# Mutating a nanobody against a CHRD domain-containing protein

The starting design was a nanobody that sat with its CDR1 loop along a strand of its target and its CDR3 loop against a neighbouring, largely nonpolar patch. The target was a CHRD domain-containing protein from a Gemmatimonadaceae bacterium. Nothing was measured in a laboratory: the structures and the effect of each mutation were all computed.

Target sequence: MTPMRVTLPVIALLALAGCGGADGVTAPTRAQGERFSATLIGASVVPANASGSTGSISFQAASDSTLAFSLSVSNMSGITQAHLHTAAAGVNGATLVWLLPVNGTAAQPASVELSGVIAIGDVDPTWVRGTPRLAMDSVKTLLRAGRLYVDVHSSTFVNGEIRGQVAKLP

Starting nanobody: EVQLQASGGGLVQAGGSLRLSCAASRSNTLLIYMGWYRQAPGKQRELVASITHDGSTNYPDSVKGRFAISRDNAENTVYLQMNSLKPEDTAVYYCNTRDLFDREFWGQGTQVTVSS

Numbering runs sequentially along each chain and follows no antibody scheme. In CDR1, binder Asn28 and Leu30 made backbone-to-backbone hydrogen bonds with target Ile120 and Ile118, respectively. Binder Arg26 formed a salt bridge with target Asp122, while binder Thr29 rested on target Leu100 and binder Ile32 on target Leu114. In CDR3, the binder's own Leu100 also met target Leu114, and its Phe101 lay against target Ile79, Thr80, Leu100, Pro101 and Ala107.

Each variant was made from, and compared with, the best design so far, called the template.

## Leu100 to Val and Phe101 to Val

Changing binder Leu100 and Phe101 both to Val weakened predicted binding. These CDR3 residues had covered target Leu114 and the patch around target Pro101, and the variant could not be placed with confidence. Two short valines may have failed to reach that surface, though their separate effects were unknown. The starting design remained the template.

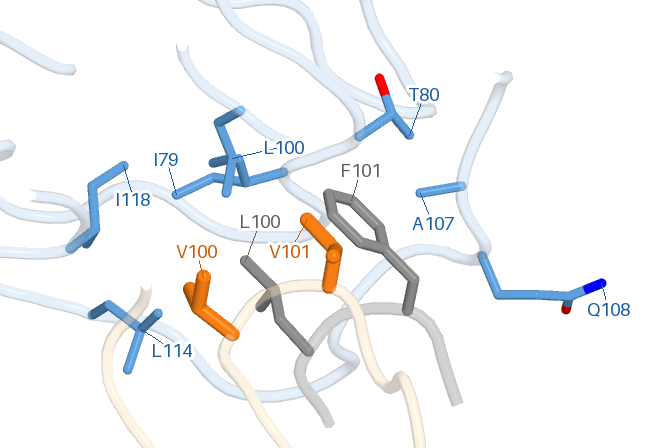
Binder Leu100 to Val and Phe101 to Val near target Ile79, Leu100 and Leu114, with old side chains gray, new ones orange and target residues blue. Dashes in these pictures mark polar contacts in a single prediction; the text follows the consensus of the predictions, so the two can differ.

## Arg26 to Lys and Phe101 to Leu

With binder Arg26 mutated to Lys and Phe101 to Leu, the variant ranked far lower. No reliable pose emerged. Lysine retained the charge that had paired with target Asp122 but lacked arginine's forked tip, and leucine was nonpolar but lacked the broad ring that had spanned the CDR3 patch. Either difference could have been responsible.

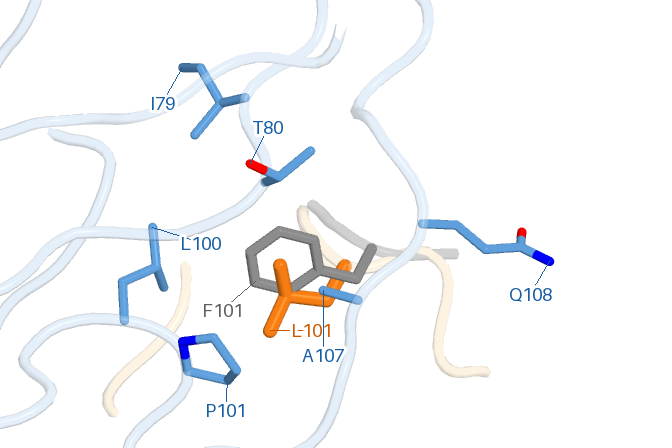
Binder Phe101 to Leu, laid onto the template's pose, near target Ile79, Leu100 and Pro101.

## Asp54 to Glu

Computed binding went down when binder Asp54 became Glu. This CDR2 residue had made no consistent contact with the target, and the variant's placement was uncertain. The mutation kept the charge and only lengthened the side chain, and the contacts did not explain the loss.

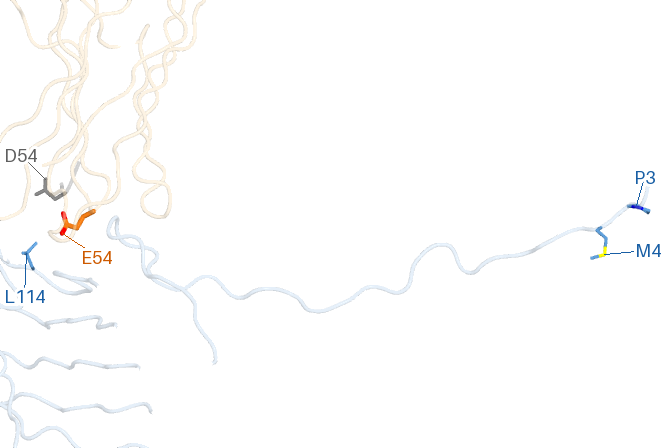
Binder Asp54 to Glu, with target Pro3, Met4 and Leu114.

## Arg26 to His and Ser27 to Tyr

Mutating binder Arg26 to His and Ser27 to Tyr lowered predicted affinity. In the template's CDR1, the arginine had paired with target Asp122 and the serine had only grazed target Ile120. The variant had no dependable pose. Histidine, shorter and mostly uncharged, was probably a poor partner for the aspartate, but tyrosine's bulk might also have interfered.

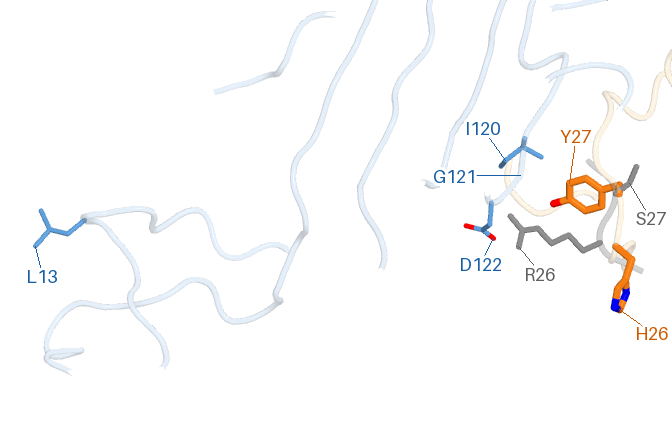
Binder Arg26 to His and Ser27 to Tyr near target Ile120, Gly121 and Asp122.

## Thr29 to Trp and Asp54 to Phe

Predicted binding was much weaker with binder Thr29 changed to Trp and Asp54 to Phe. Only the threonine had held a steady contact, with target Leu100, and the new complex could not be modelled confidently. Tryptophan may have been too large to sit between the CDR1 residues bonded to the target strand, although the CDR2 mutation could have contributed.

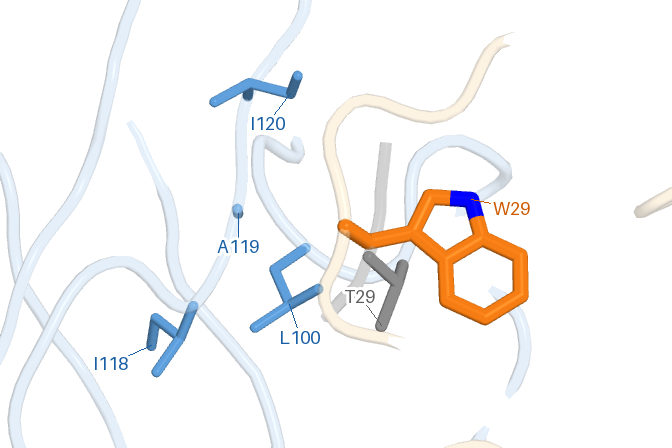
Binder Thr29 to Trp, overlaid on the template's pose, with target Leu100, Ile118 and Ile120.

## Asn28 to Val

Changing binder Asn28 to Val made predicted binding much stronger. The asparagine had leaned on target Val102 and hydrogen-bonded to the backbone of target Ile120 through both its side chain and its main chain. Valine kept the main-chain bond and packed against Ile120 itself. The pose shifted, so that binder Ser27 bonded to the backbone of target Asp122 and touched target Trp127, while binder Thr29 bonded to the backbone of target Val102.

Valine is nonpolar and favors an extended backbone, which plausibly suited pairing with this hydrophobic strand. This variant became the template.

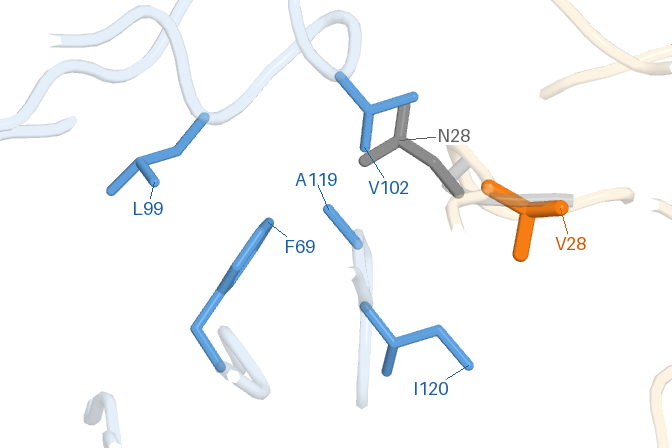
Binder Asn28 to Val among target Leu99, Val102, Ala119 and Ile120.

## Arg103 to Trp

The variant carrying binder Arg103 to Trp ranked lower. The CDR3 arginine had rested against target Pro101, whereas tryptophan, in a shifted pose, only brushed target Gln108. The large ring apparently found no surface to replace the lost contact.

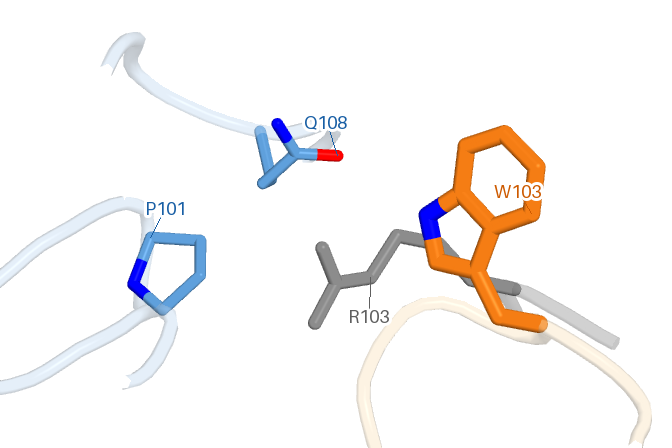
Binder Arg103 to Trp beside target Pro101 and Gln108.

## Leu100 to Lys

Computed binding dropped sharply when binder Leu100 became Lys. The leucine had nestled against target Leu114 and Ile118, and no trustworthy pose was found for its replacement. Placing a charge against those nonpolar side chains probably cost hydration without offering a partner in return.

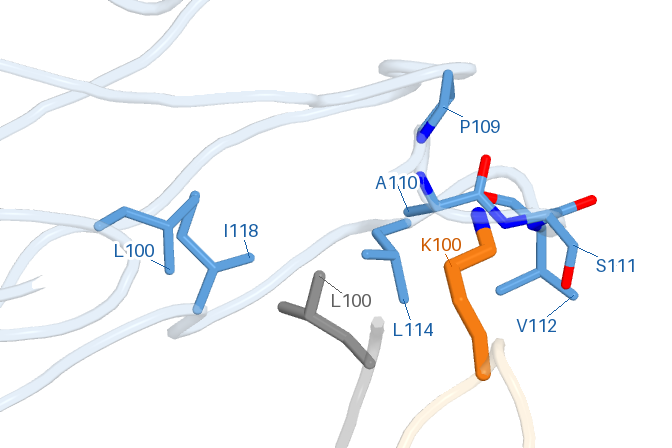
Binder Leu100 to Lys, laid onto the template's pose, near target Val112, Leu114 and Ile118.

## Arg26 to Lys and Leu30 to Ile

Together, binder Arg26 to Lys and Leu30 to Ile gave lower predicted affinity. Lysine lost the salt bridge to target Asp122 and found no stable substitute. Isoleucine kept the packing and backbone bond with target Ile118 and also reached target Val6 and Leu8.

As the pose moved, binder Ser27 lost its hold on target Asp122 and Trp127, binder Val28 traded packing on target Ile120 for Val102 and Trp127, and binder Phe101 gained target Ile79. The losses around Asp122 may have outweighed these gains, but neither mutation was tested alone.

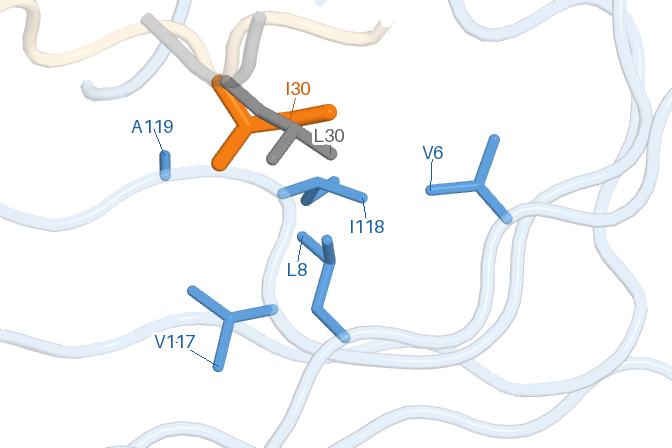
Binder Leu30 to Ile near target Val6, Leu8 and Ile118, with the template laid onto the new pose.

## Arg26 to Val

Binder Arg26 to Val ranked far below the template. A short, uncharged side chain could not form the salt bridge with target Asp122, and the variant's position on the target was unresolved. This single mutation suggested that the arginine itself mattered.

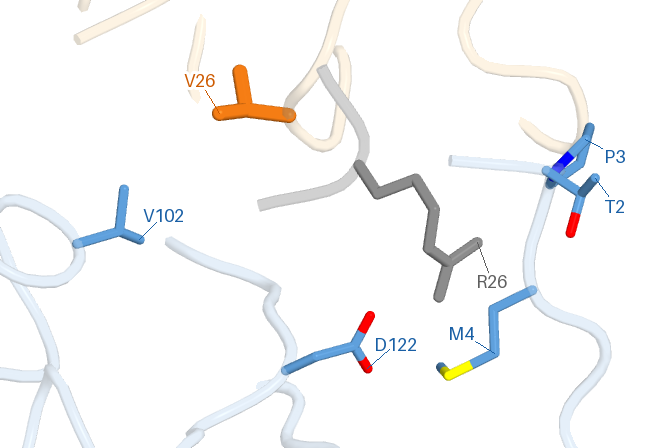
Binder Arg26 to Val, superposed on the template's pose, with target Val102 and Asp122.

## Ser27 to His

Predicted affinity fell steeply on mutating binder Ser27 to His. Histidine still touched target Trp127 but lacked serine's hydrogen bond to the backbone of target Asp122. The pose shifted, removing the packing of binder Val28 on target Ile120 and of binder Arg103 on target Pro101. A small hydroxyl side chain seemed to fit close to the target backbone where a ring could not.

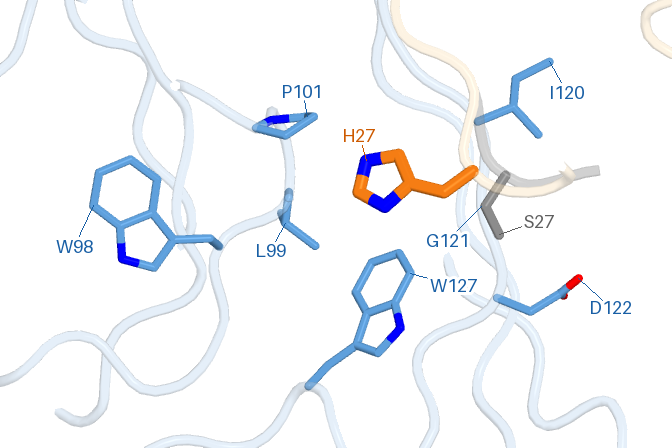
Binder Ser27 to His near target Ile120, Asp122 and Trp127.

## Leu100 to Pro

Mutating binder Leu100 to Pro left predicted binding far weaker. The leucine had covered target Leu114 and Ile118, and the variant could not be reliably positioned. Proline has less reach, restricts the backbone and lacks an amide hydrogen, so it may have both reduced packing and distorted CDR3.

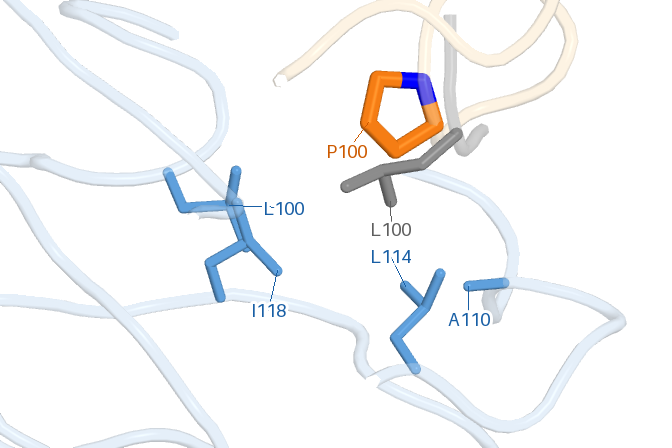
Binder Leu100 to Pro, laid onto the template's pose, near target Ala110, Leu114 and Ile118.

## Thr29 to Tyr

With binder Thr29 changed to Tyr, computed binding went down greatly. Threonine had touched target Leu100 and bonded to the backbone of target Val102, while tyrosine yielded no convincing pose. As with the earlier tryptophan, an aromatic ring probably needed more room than this site offered.

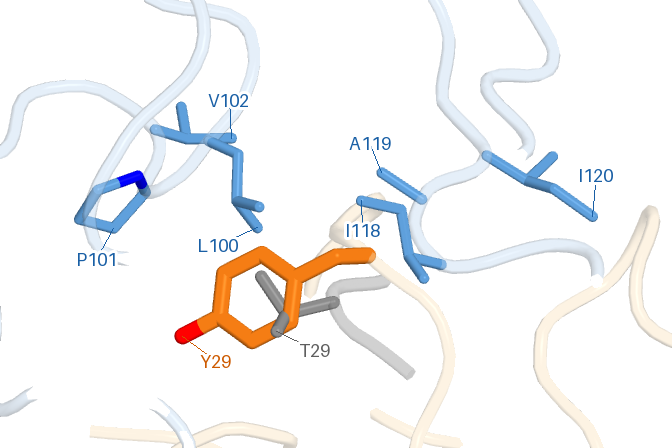
Binder Thr29 to Tyr among target Leu100, Pro101 and Val102.

## Arg26 to Tyr

Binder Arg26 to Tyr gave much lower predicted affinity. The pose was uncertain, but a neutral tyrosine could not have reproduced the salt bridge to target Asp122. Alongside the valine result, this suggested that size was no substitute for arginine's charged tip.

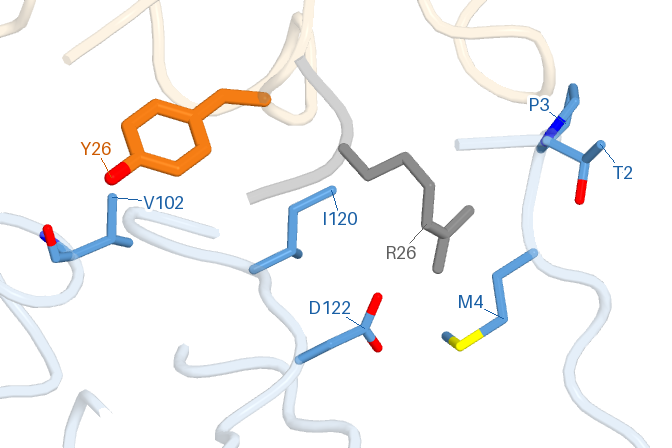
Binder Arg26 to Tyr, overlaid on the template's pose, with target Val102, Ile120 and Asp122.

## Thr29 to Asn

Computed binding went up when binder Thr29 became Asn. Asparagine preserved the contact with target Leu100 and the hydrogen bond to the backbone of target Val102, and it added packing on target Pro101. In the adjusted pose, binder Leu100 reached target Leu100, while binder Arg103 left target Pro101. A compact polar side chain appeared able to satisfy the target loop's backbone without crowding it. This variant, carrying Val28 and Asn29, became the template.

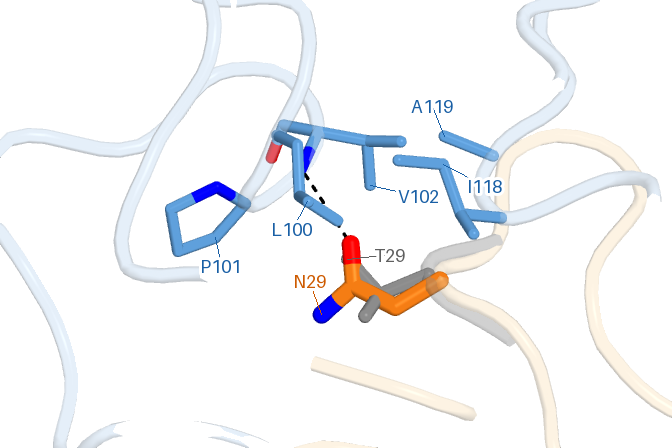
Binder Thr29 to Asn beside target Leu100, Pro101 and Val102.

## His53 to Tyr

Changing binder His53 to Tyr left predicted binding about the same. The CDR2 histidine had only skimmed target Leu114, and tyrosine settled against it as the pose shifted. The fuller contact brought no evident benefit, and the template kept His53.

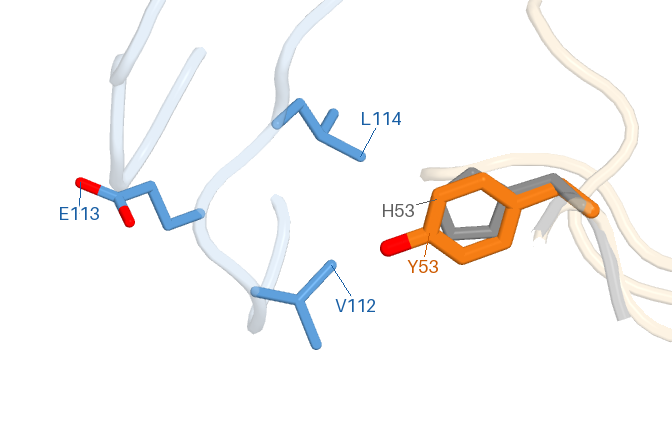
Binder His53 to Tyr near target Val112, Glu113 and Leu114.

## Leu30 to Ile and Tyr33 to Ser

The variant combining binder Leu30 to Ile and Tyr33 to Ser ranked higher. Like the leucine, isoleucine packed against target Leu114 and Ile118 and shared a backbone hydrogen bond with Ile118. Neither residue at binder position 33 made a lasting target contact. The pose shifted, with binder Phe101 gaining target Pro109 and binder Leu100 losing target Ile118.

Isoleucine's preference for strands or serine's smaller size might have helped CDR1 settle. Neither could be credited alone, particularly as Ile30 had also appeared in a lower-ranked variant. Both mutations were kept.

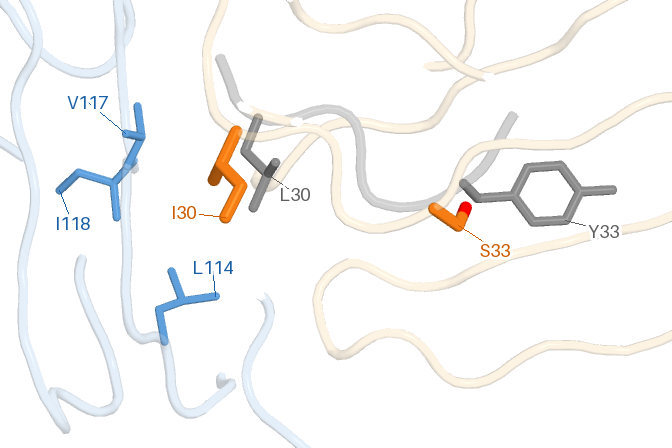
Binder Leu30 to Ile and Tyr33 to Ser, with target Leu114, Val117 and Ile118.

## Asn28 to Val, Thr29 to Asn, Leu30 to Ile and Tyr33 to Ser together

That last variant was the best overall. It ranked far higher than the starting design, with a confidently predicted interface and all four of its mutations in CDR1.

Final nanobody: EVQLQASGGGLVQAGGSLRLSCAASRSVNILISMGWYRQAPGKQRELVASITHDGSTNYPDSVKGRFAISRDNAENTVYLQMNSLKPEDTAVYYCNTRDLFDREFWGQGTQVTVSS

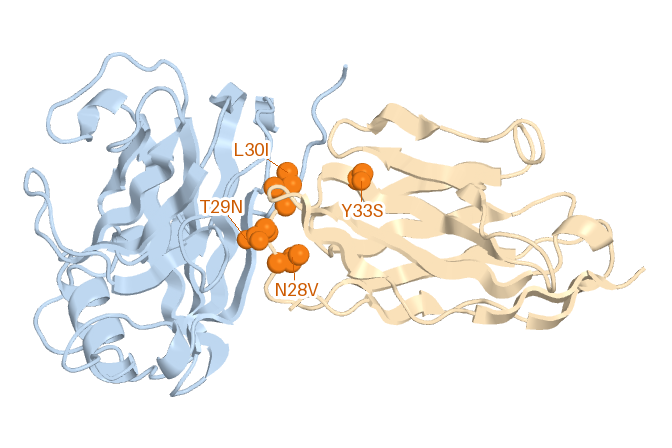
The whole final complex, with the target pale blue, the binder pale orange and side chains that differ from the start as orange spheres.

## What the target wants from a binder

The predictions favored a CDR1 fitted closely to the target strand running from Ile118 to Asp122. Binder position 26 did best with arginine, salt-bridged to target Asp122, and position 27 with a small serine that bonded to that residue's backbone and touched target Trp127. Branched nonpolar residues suited binder positions 28 and 30, where Val and Ile combined packing with backbone bonds to target Ile120 and Ile118. Between them, a compact polar residue, preferably Asn, reached the backbone of target Val102.

In CDR3, the predictions favored keeping the sizeable nonpolar side chains of binder Leu100 and Phe101. In the final complex, the leucine lay against target Pro109 and Ala110, with a backbone bond to Ala110, and the phenylalanine covered target Leu100, Pro101, Ala107 and Pro109. From CDR2, binder His53 met target Leu114, where tyrosine had served about as well.

Predicted binding argued against replacing binder Arg26, putting rings at positions 27 or 29, and placing lysine or proline at position 100. It also disfavored Glu54, Trp103 and, on the evidence of paired mutations only, a smaller side chain in place of binder Phe101.